Shaping a minibinder against archaemetzincin

Our starting design is a helical minibinder of 65 residues, lying across a patch of strand, loop and helix on archaemetzincin from Caldisphaera. Every structure and binding outcome here is a prediction from modeled complexes, with nothing measured.

The target sequence: MGNLKIIIQPIGITNAEDVDYLAENLSKSFPFDITIFPVIWSMQPPYGSYNIERMQYNADLINNFLANYYKDYIKDNVYVLGIAGFDGYYEGLNFVFGLANIDLRVATVYTERLKDAGSLNIYKERLLKESIHELGHLFGLGHCKNKGCVMNFSNNLEEVDKKGKDFCEECKLKLKKFKYQLQNQ

The starting binder: MFEEFLKKLSPEEAEEVKRLFRKYGINFEQFMRYYKRYGKKKIQEFLKDPELRKLFEFFVREMKK

Structure prediction before any mutation:
Amino acid sequence: MGNLKIIIQPIGITNAEDVDYLAENLSKSFPFDITIFPVIWSMQPPYGSYNIERMQYNADLINNFLANYYKDYIKDNVYVLGIAGFDGYYEGLNFVFGLANIDLRVATVYTERLKDAGSLNIYKERLLKESIHELGHLFGLGHCKNKGCVMNFSNNLEEVDKKGKDFCEECKLKLKKFKYQLQNQ
Amino acid sequence: MFEEFLKKLSPEEAEEVKRLFRKYGINFEQFMRYYKRYGKKKIQEFLKDPELRKLFEFFVREMKK
């Protein structure tokens, strides 16, 4: 059983450098080694995933599409993080910053709302925080109320900006237990 | 560098490469760094899209010239 592996897959029109940025920075926040494979070619979102009235993509359909696309890879210690260049929603919510499906081993981050004109550094930090947050869900973490923990729930950009990019000690302990359990499968 | 690469190709080949780069959001300089870093075999493991497989095979042949 090797290290955890993350495939980073852009979807739709994205900033080409986002996958490089995540490949350089994502693993730094985790208490174990993670191998990142950044994909530098985007894929198109599946037909029928767009809701015309909302002008948004259904995040559940995007996650299912990615799971099916990568099904031959996911059967080991491999997870997929999709980076969507559009706005996403989940039924019952006005929008989402991301969605994790633990059973599918797939998460996505929706970048449309993370953008801030004239501030690439803020965008990159938001992208990193939300990517770490969704991977935390994939690794079994729920939302955390410890101040500044990256697993804090965020309803808006102010809350994303207020939380940190690091896991609190409680969440780090849970992540180490997750890794140990994965190695003993 | 992309323009120099395109000049080595027929007009039809150059247009198809440009179309695919736009469709899949590929930056040529990023692609060349990616190819140098990961190599042919590792990249092929993740190329499921037939169009991208053909594009990558085409690049490998042209890079050997």

The binder's third helix covers target Ile40, with Gln30 and Arg33 reaching to target Asp20. Binder Ile26, Tyr34, Ile43, Phe46, Leu47 and Leu52 gather around target Trp41, and Phe46 also touches target Ile7, Phe37 and Tyr73. Every edit is to the binder, and each mutant is built from and compared with the best design so far, the incumbent.

We begin with K42E. Binder Lys42, in the fourth helix, rests against target Phe37. The mutant is disfavored by the calculation, and we keep the starting design. No reliable placement emerges for it, so its contacts cannot be read. Lysine can lay its long hydrocarbon stem along an aromatic ring, which the shorter, negatively charged glutamate probably does less well.

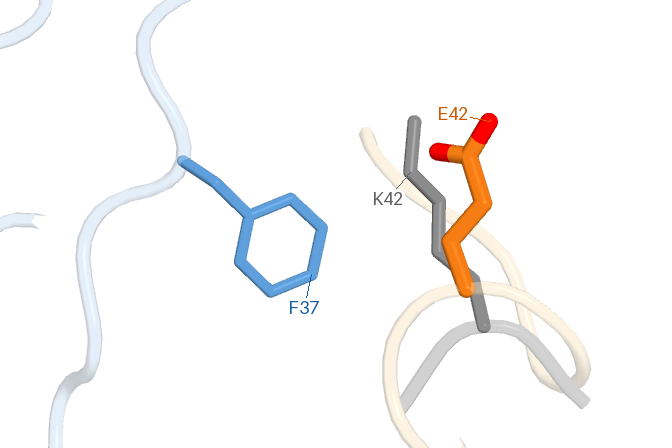
K42E beside target Phe37, with the old side chain in gray, the new one in orange and the target's residues in blue. In every panel, a dashed line is a polar contact in that particular model; some don't hold up in repeat predictions, and the text doesn't count them.

The next mutant combines N27M, Q30M and F31R. Binder Asn27 grazes target Ala16, while Gln30 hydrogen-bonds to the Ala16 backbone and to Asp20 and, like Phe31, leans on target Ile40. Computed binding goes down, and the edits are dropped. The complex has no dependable pose. Methionine cannot replace glutamine's hydrogen bonds, and arginine puts a charge by a greasy surface, but we cannot apportion the blame.

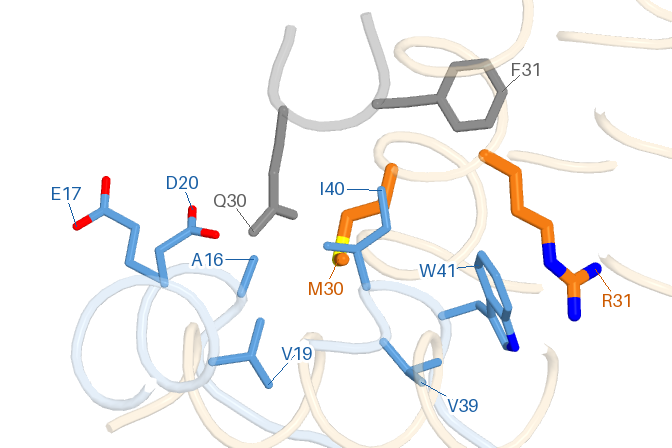
Q30M and F31R laid onto the earlier pose, near target Ala16, Asp20, Ile40 and Trp41.

Now we take F31H alone, changing the binder ring that lies on target Ile40. This mutant is predicted to bind more weakly, so the incumbent stays. Again the placement is uncertain. Histidine is smaller and more polar than phenylalanine, which suggests that covering Ile40 takes a hydrophobic side chain.

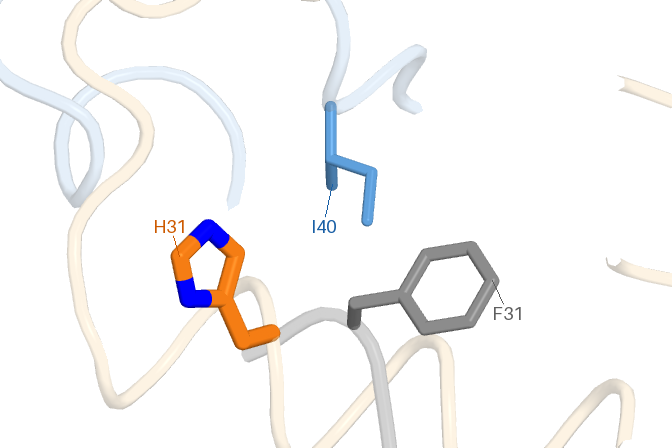
F31H laid onto the earlier pose, next to target Ile40.

F59L changes a residue in the binder's fifth helix that has no lasting contact with the target. Computed binding goes up sharply, and this mutant becomes the incumbent. Leu59 stays off the target too, but other contacts shift. Binder Tyr34 trades its hydrogen bond to the target Pro38 backbone for one to Asp20, and both it and binder Ile43 leave Trp41. Binder Phe46 gains contact with target Tyr70 and a backbone hydrogen bond to Tyr69. Perhaps the smaller leucine lets the binder's helices settle differently, improving the fit from a distance.

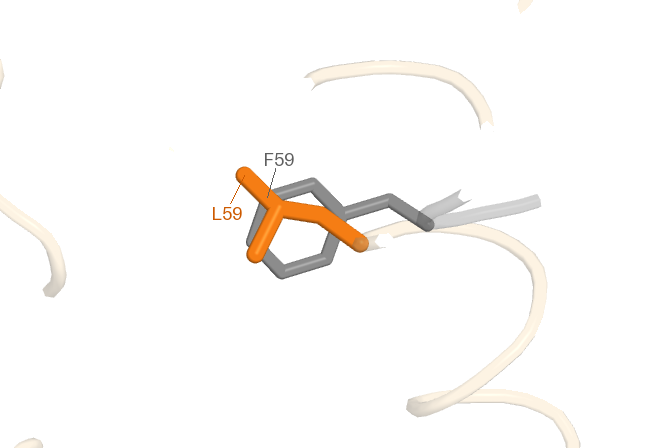
F59L, with no target residue near enough to be drawn.

With L52Y we come to another fifth-helix residue, a leucine that sits against target Trp41. The edit is predicted to be severely damaging and is discarded. The model cannot settle on how the mutant docks. A plausible reading is that the space beside the tryptophan suits a compact aliphatic group and cannot take a larger ring with a hydroxyl.

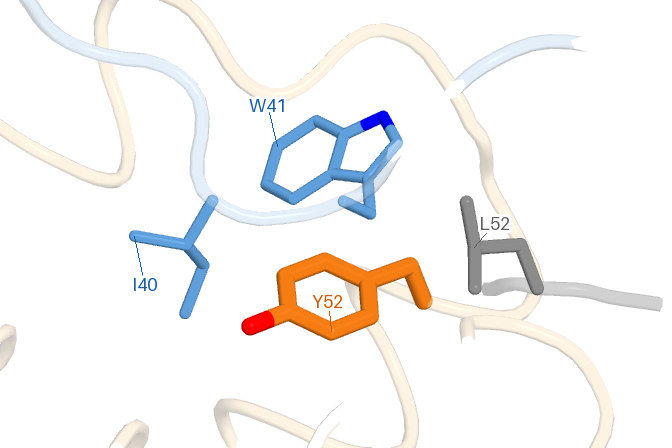
L52Y near target Ile40 and Trp41.

Y24E alters the second helix, where binder Tyr24 makes a backbone-to-backbone hydrogen bond with target Ser42. It is expected to hurt a great deal, and Tyr24 stays. The binder takes a different pose, with Glu24 making no consistent target contact. Glutamate has the same backbone atoms, so the tyrosine side chain may be what holds this stretch in position.

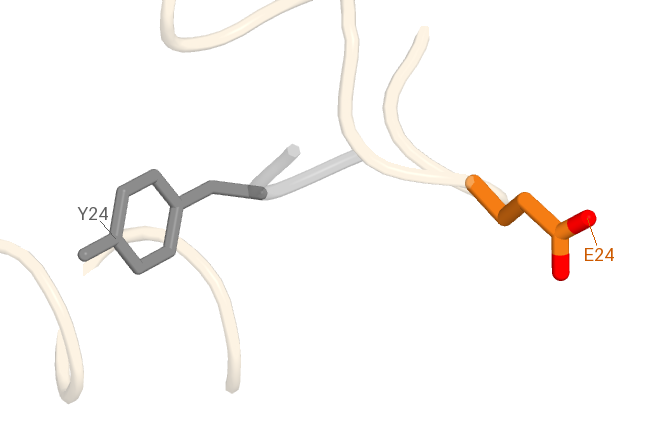
Y24E, with the old binder laid onto the new pose and no target residue within drawing range.

E45K reverses a charge in the fourth helix, where the backbone of binder Glu45 hydrogen-bonds to target Tyr73. Computed binding is essentially unchanged, and the edit is not adopted. Lys45 makes the same bond, so the sign of the charge seems to matter little here.

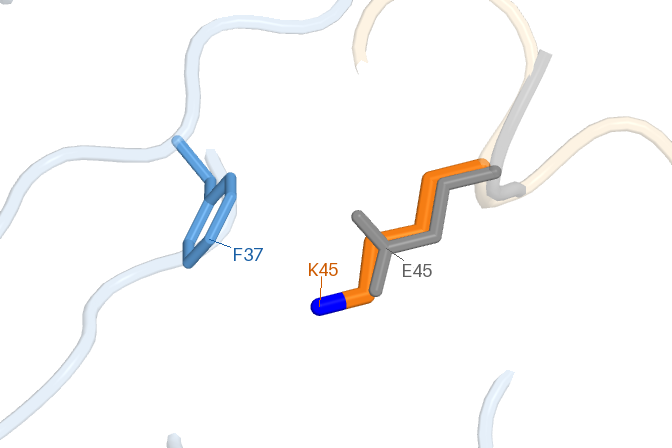
E45K, shown with target Phe37.

Y24F removes just the hydroxyl from the binder residue whose backbone pairs with target Ser42. The edit is predicted to be tolerated, without a gain, so the incumbent stands. Phe24 keeps the backbone bond. Taken with the glutamate result, this suggests that the ring is useful and the hydroxyl dispensable.

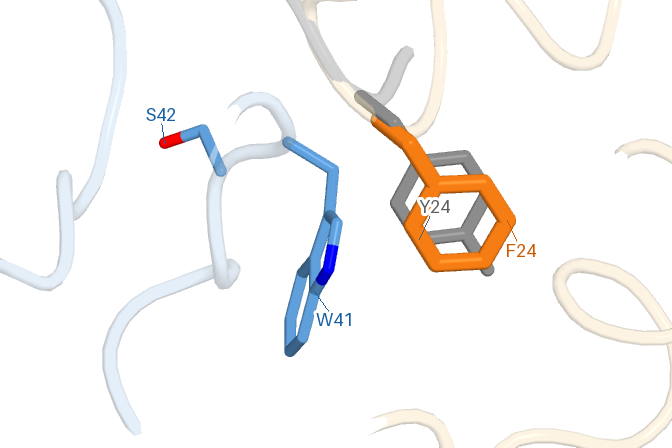
Y24F near target Trp41 and Ser42.

I26V trims one carbon from a binder loop residue that touches target Trp41. The calculation strongly disfavors it, and we retain isoleucine. Val26 touches both Ile40 and Trp41 on the target, and binder Phe56 now reaches Trp41, but binder Gln30 loses its hydrogen bond to Asp20. That loss may contribute, though the contacts do not fully explain so large a drop.

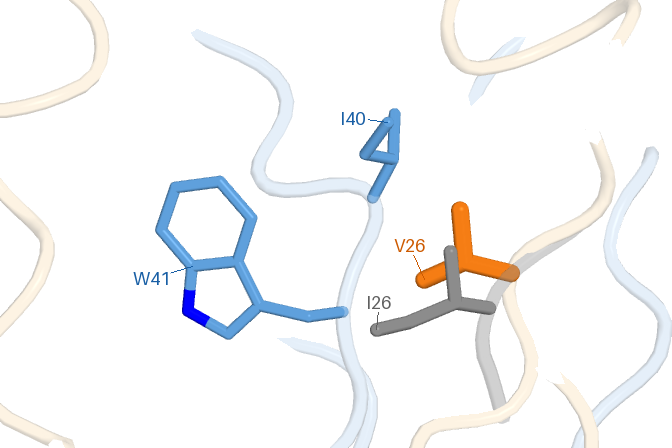
I26V alongside target Ile40 and Trp41.

L47V likewise shortens a binder loop residue in contact with target Trp41. This mutant is predicted to bind more tightly and takes over as the incumbent. Val47 holds on to the tryptophan, and binder Phe56 joins it there. The smaller side chain may make room for that ring. Phe56 also arrived with I26V, so the benefit could depend on gaining it while keeping the other contacts.

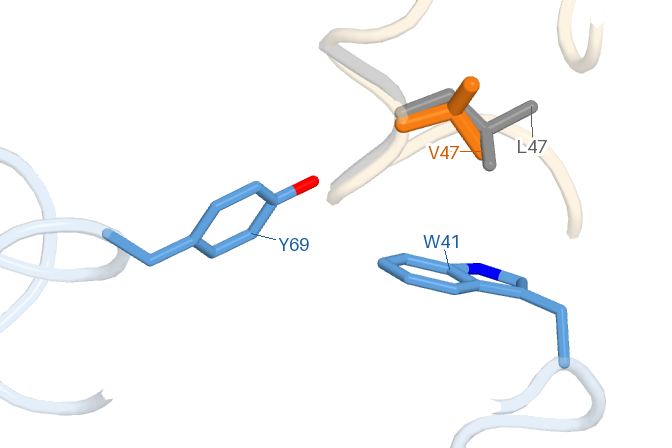
L47V with target Trp41 and Tyr69.

Next come F31W, R33N and F46V together. Binder Phe31 covers target Ile40, and Arg33 forms a salt bridge with target Asp20. Binder Phe46 now nestles among target Ile7, Phe37, Val39, Tyr70 and Tyr73, with a backbone bond to Tyr69. Computed binding falls steeply, and none of these edits is kept. Trp31 still meets Ile40, but Asn33 loses the salt bridge and Val46 retains only Phe37. Binder Tyr34 swings from Asp20 back to Pro38 and Trp41, and contacts with target Ala16 thin out. The lost charge pair and the underfilled pocket are both plausible causes.

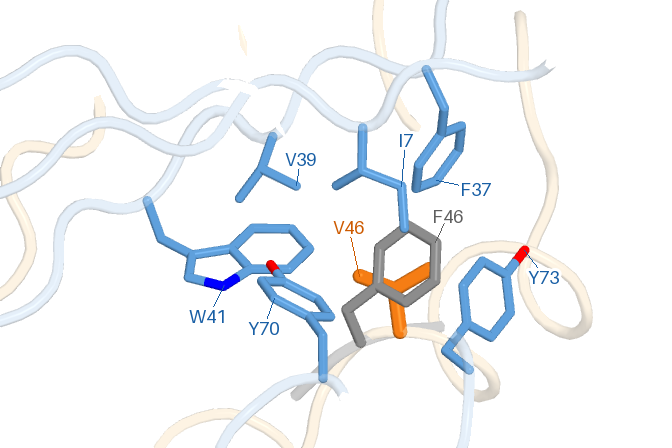
F46V among target Ile7, Phe37, Val39, Trp41, Tyr70 and Tyr73.

Another mutant carries Y34F, E45S and F46I. Binder Tyr34 hydrogen-bonds to target Asp20 and lies on Pro38 and Ile40, Glu45 has its backbone bond to target Tyr73, and Phe46 fills the pocket just described. The combination is predicted to bind much more weakly and is set aside. Phe34, lacking a hydroxyl, cannot bond to Asp20 and lies against target Phe37, Ile40 and Trp41. Ser45 preserves its backbone bond. Ile46 touches target Phe37, Trp41 and Tyr73 but misses Ile7, Val39 and Tyr70. Suspicion falls on binder positions 34 and 46, although neither is tested alone.

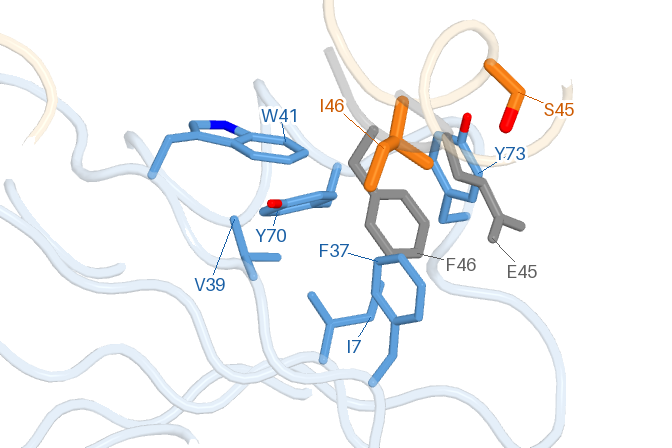
F46I and E45S, with target residues including Ile7, Phe37, Trp41, Tyr70 and Tyr73.

I43V, Q44L and E45K change consecutive residues of the fourth helix. Binder Ile43 only brushes target Ile40, binder Gln44 has no persistent target contact, and Glu45 bonds through its backbone to target Tyr73. The set is favored by the calculation, and all three edits enter the incumbent. The new residues make the same contacts as the old, which leaves the gain unexplained. E45K alone was neutral in an earlier incumbent, hinting at the other edits or the combination, perhaps acting through the binder's own packing.

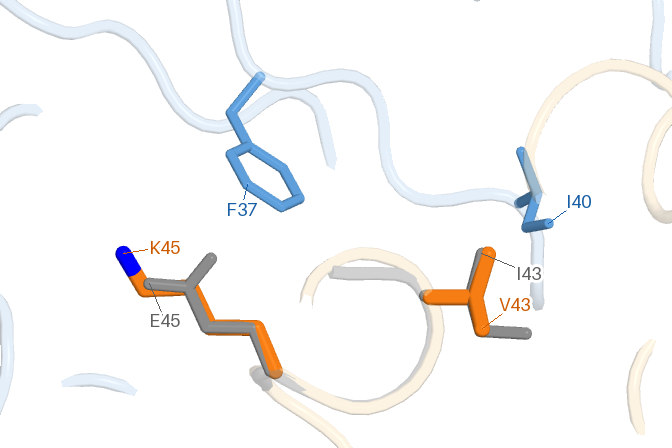
E45K and I43V near target Phe37 and Ile40.

M63L changes a residue near the end of the binder's fifth helix, with no regular target contact. Computed binding stays about level, and we keep methionine. Leu63 also stays clear of the interface, where one hydrophobic side chain apparently serves as well as the other.

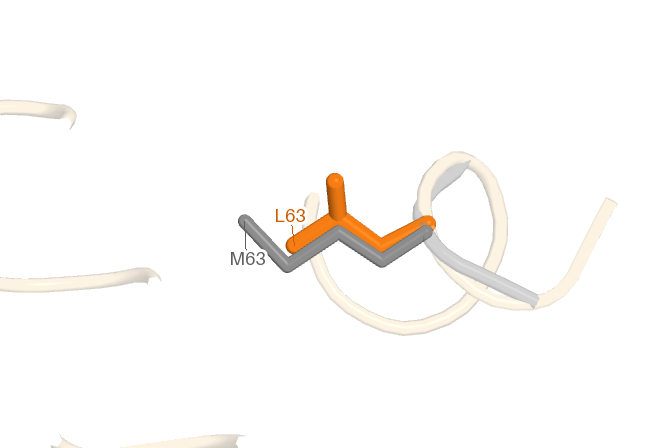
M63L, with no target residue close enough to appear.

F56A removes the fifth-helix ring that now lies against target Trp41. It is expected to hurt badly, and the incumbent is unchanged. Ala56 cannot reach the target, and although binder Ile26 makes contact with Trp41, that does not compensate. The phenylalanine probably both covers the tryptophan and supports the binder's core.

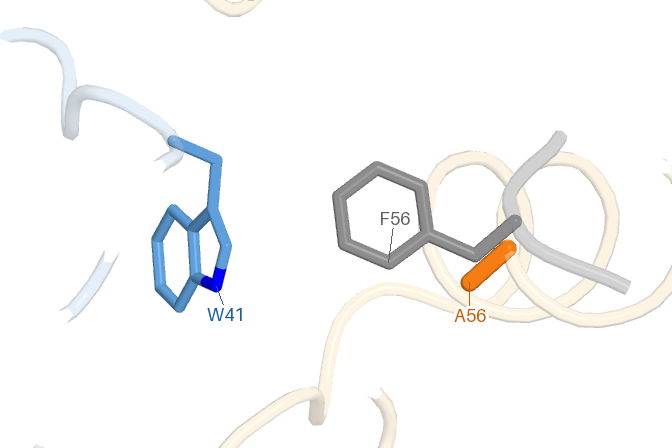
F56A beside target Trp41.

The best design overall therefore carries I43V, Q44L, E45K, L47V and F59L. It is predicted to bind far more tightly than the starting design, and its interface is modeled with confidence.

Its sequence: MFEEFLKKLSPEEAEEVKRLFRKYGINFEQFMRYYKRYGKKKVLKFVKDPELRKLFEFLVREMKK

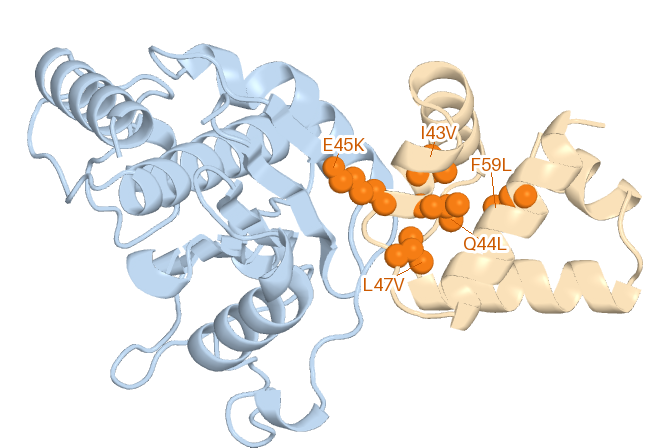
The whole final complex, with the target in pale blue, the binder in pale orange and the side chains that differ from the start as orange spheres.

So what does this target want? The predictions favor a fitted hydrophobic cover for its exposed nonpolar residues. Target Trp41 is met by a small branched residue at binder position 47, leucine at 52 and phenylalanine at 56. Target Ile40 is served by a nonpolar ring at binder 31, and target Phe37 by the lysine at binder 42. Phenylalanine at binder 46 spans target Ile7, Phe37, Tyr70 and Tyr73, though the evidence against smaller residues there comes only from combined edits.

The same caution applies to the polar anchor, where the favored designs surround target Asp20 with binder Gln30, Arg33 and Tyr34. Binder positions 24 and 45 contribute backbone hydrogen bonds, with 24 apparently needing a ring and 45 accepting either charge. Away from the interface, the calculation prefers leucine to phenylalanine at binder 59. It argues against glutamate at binder 24 or 42, histidine at 31, tyrosine at 52, and trimming Ile26 or Phe56.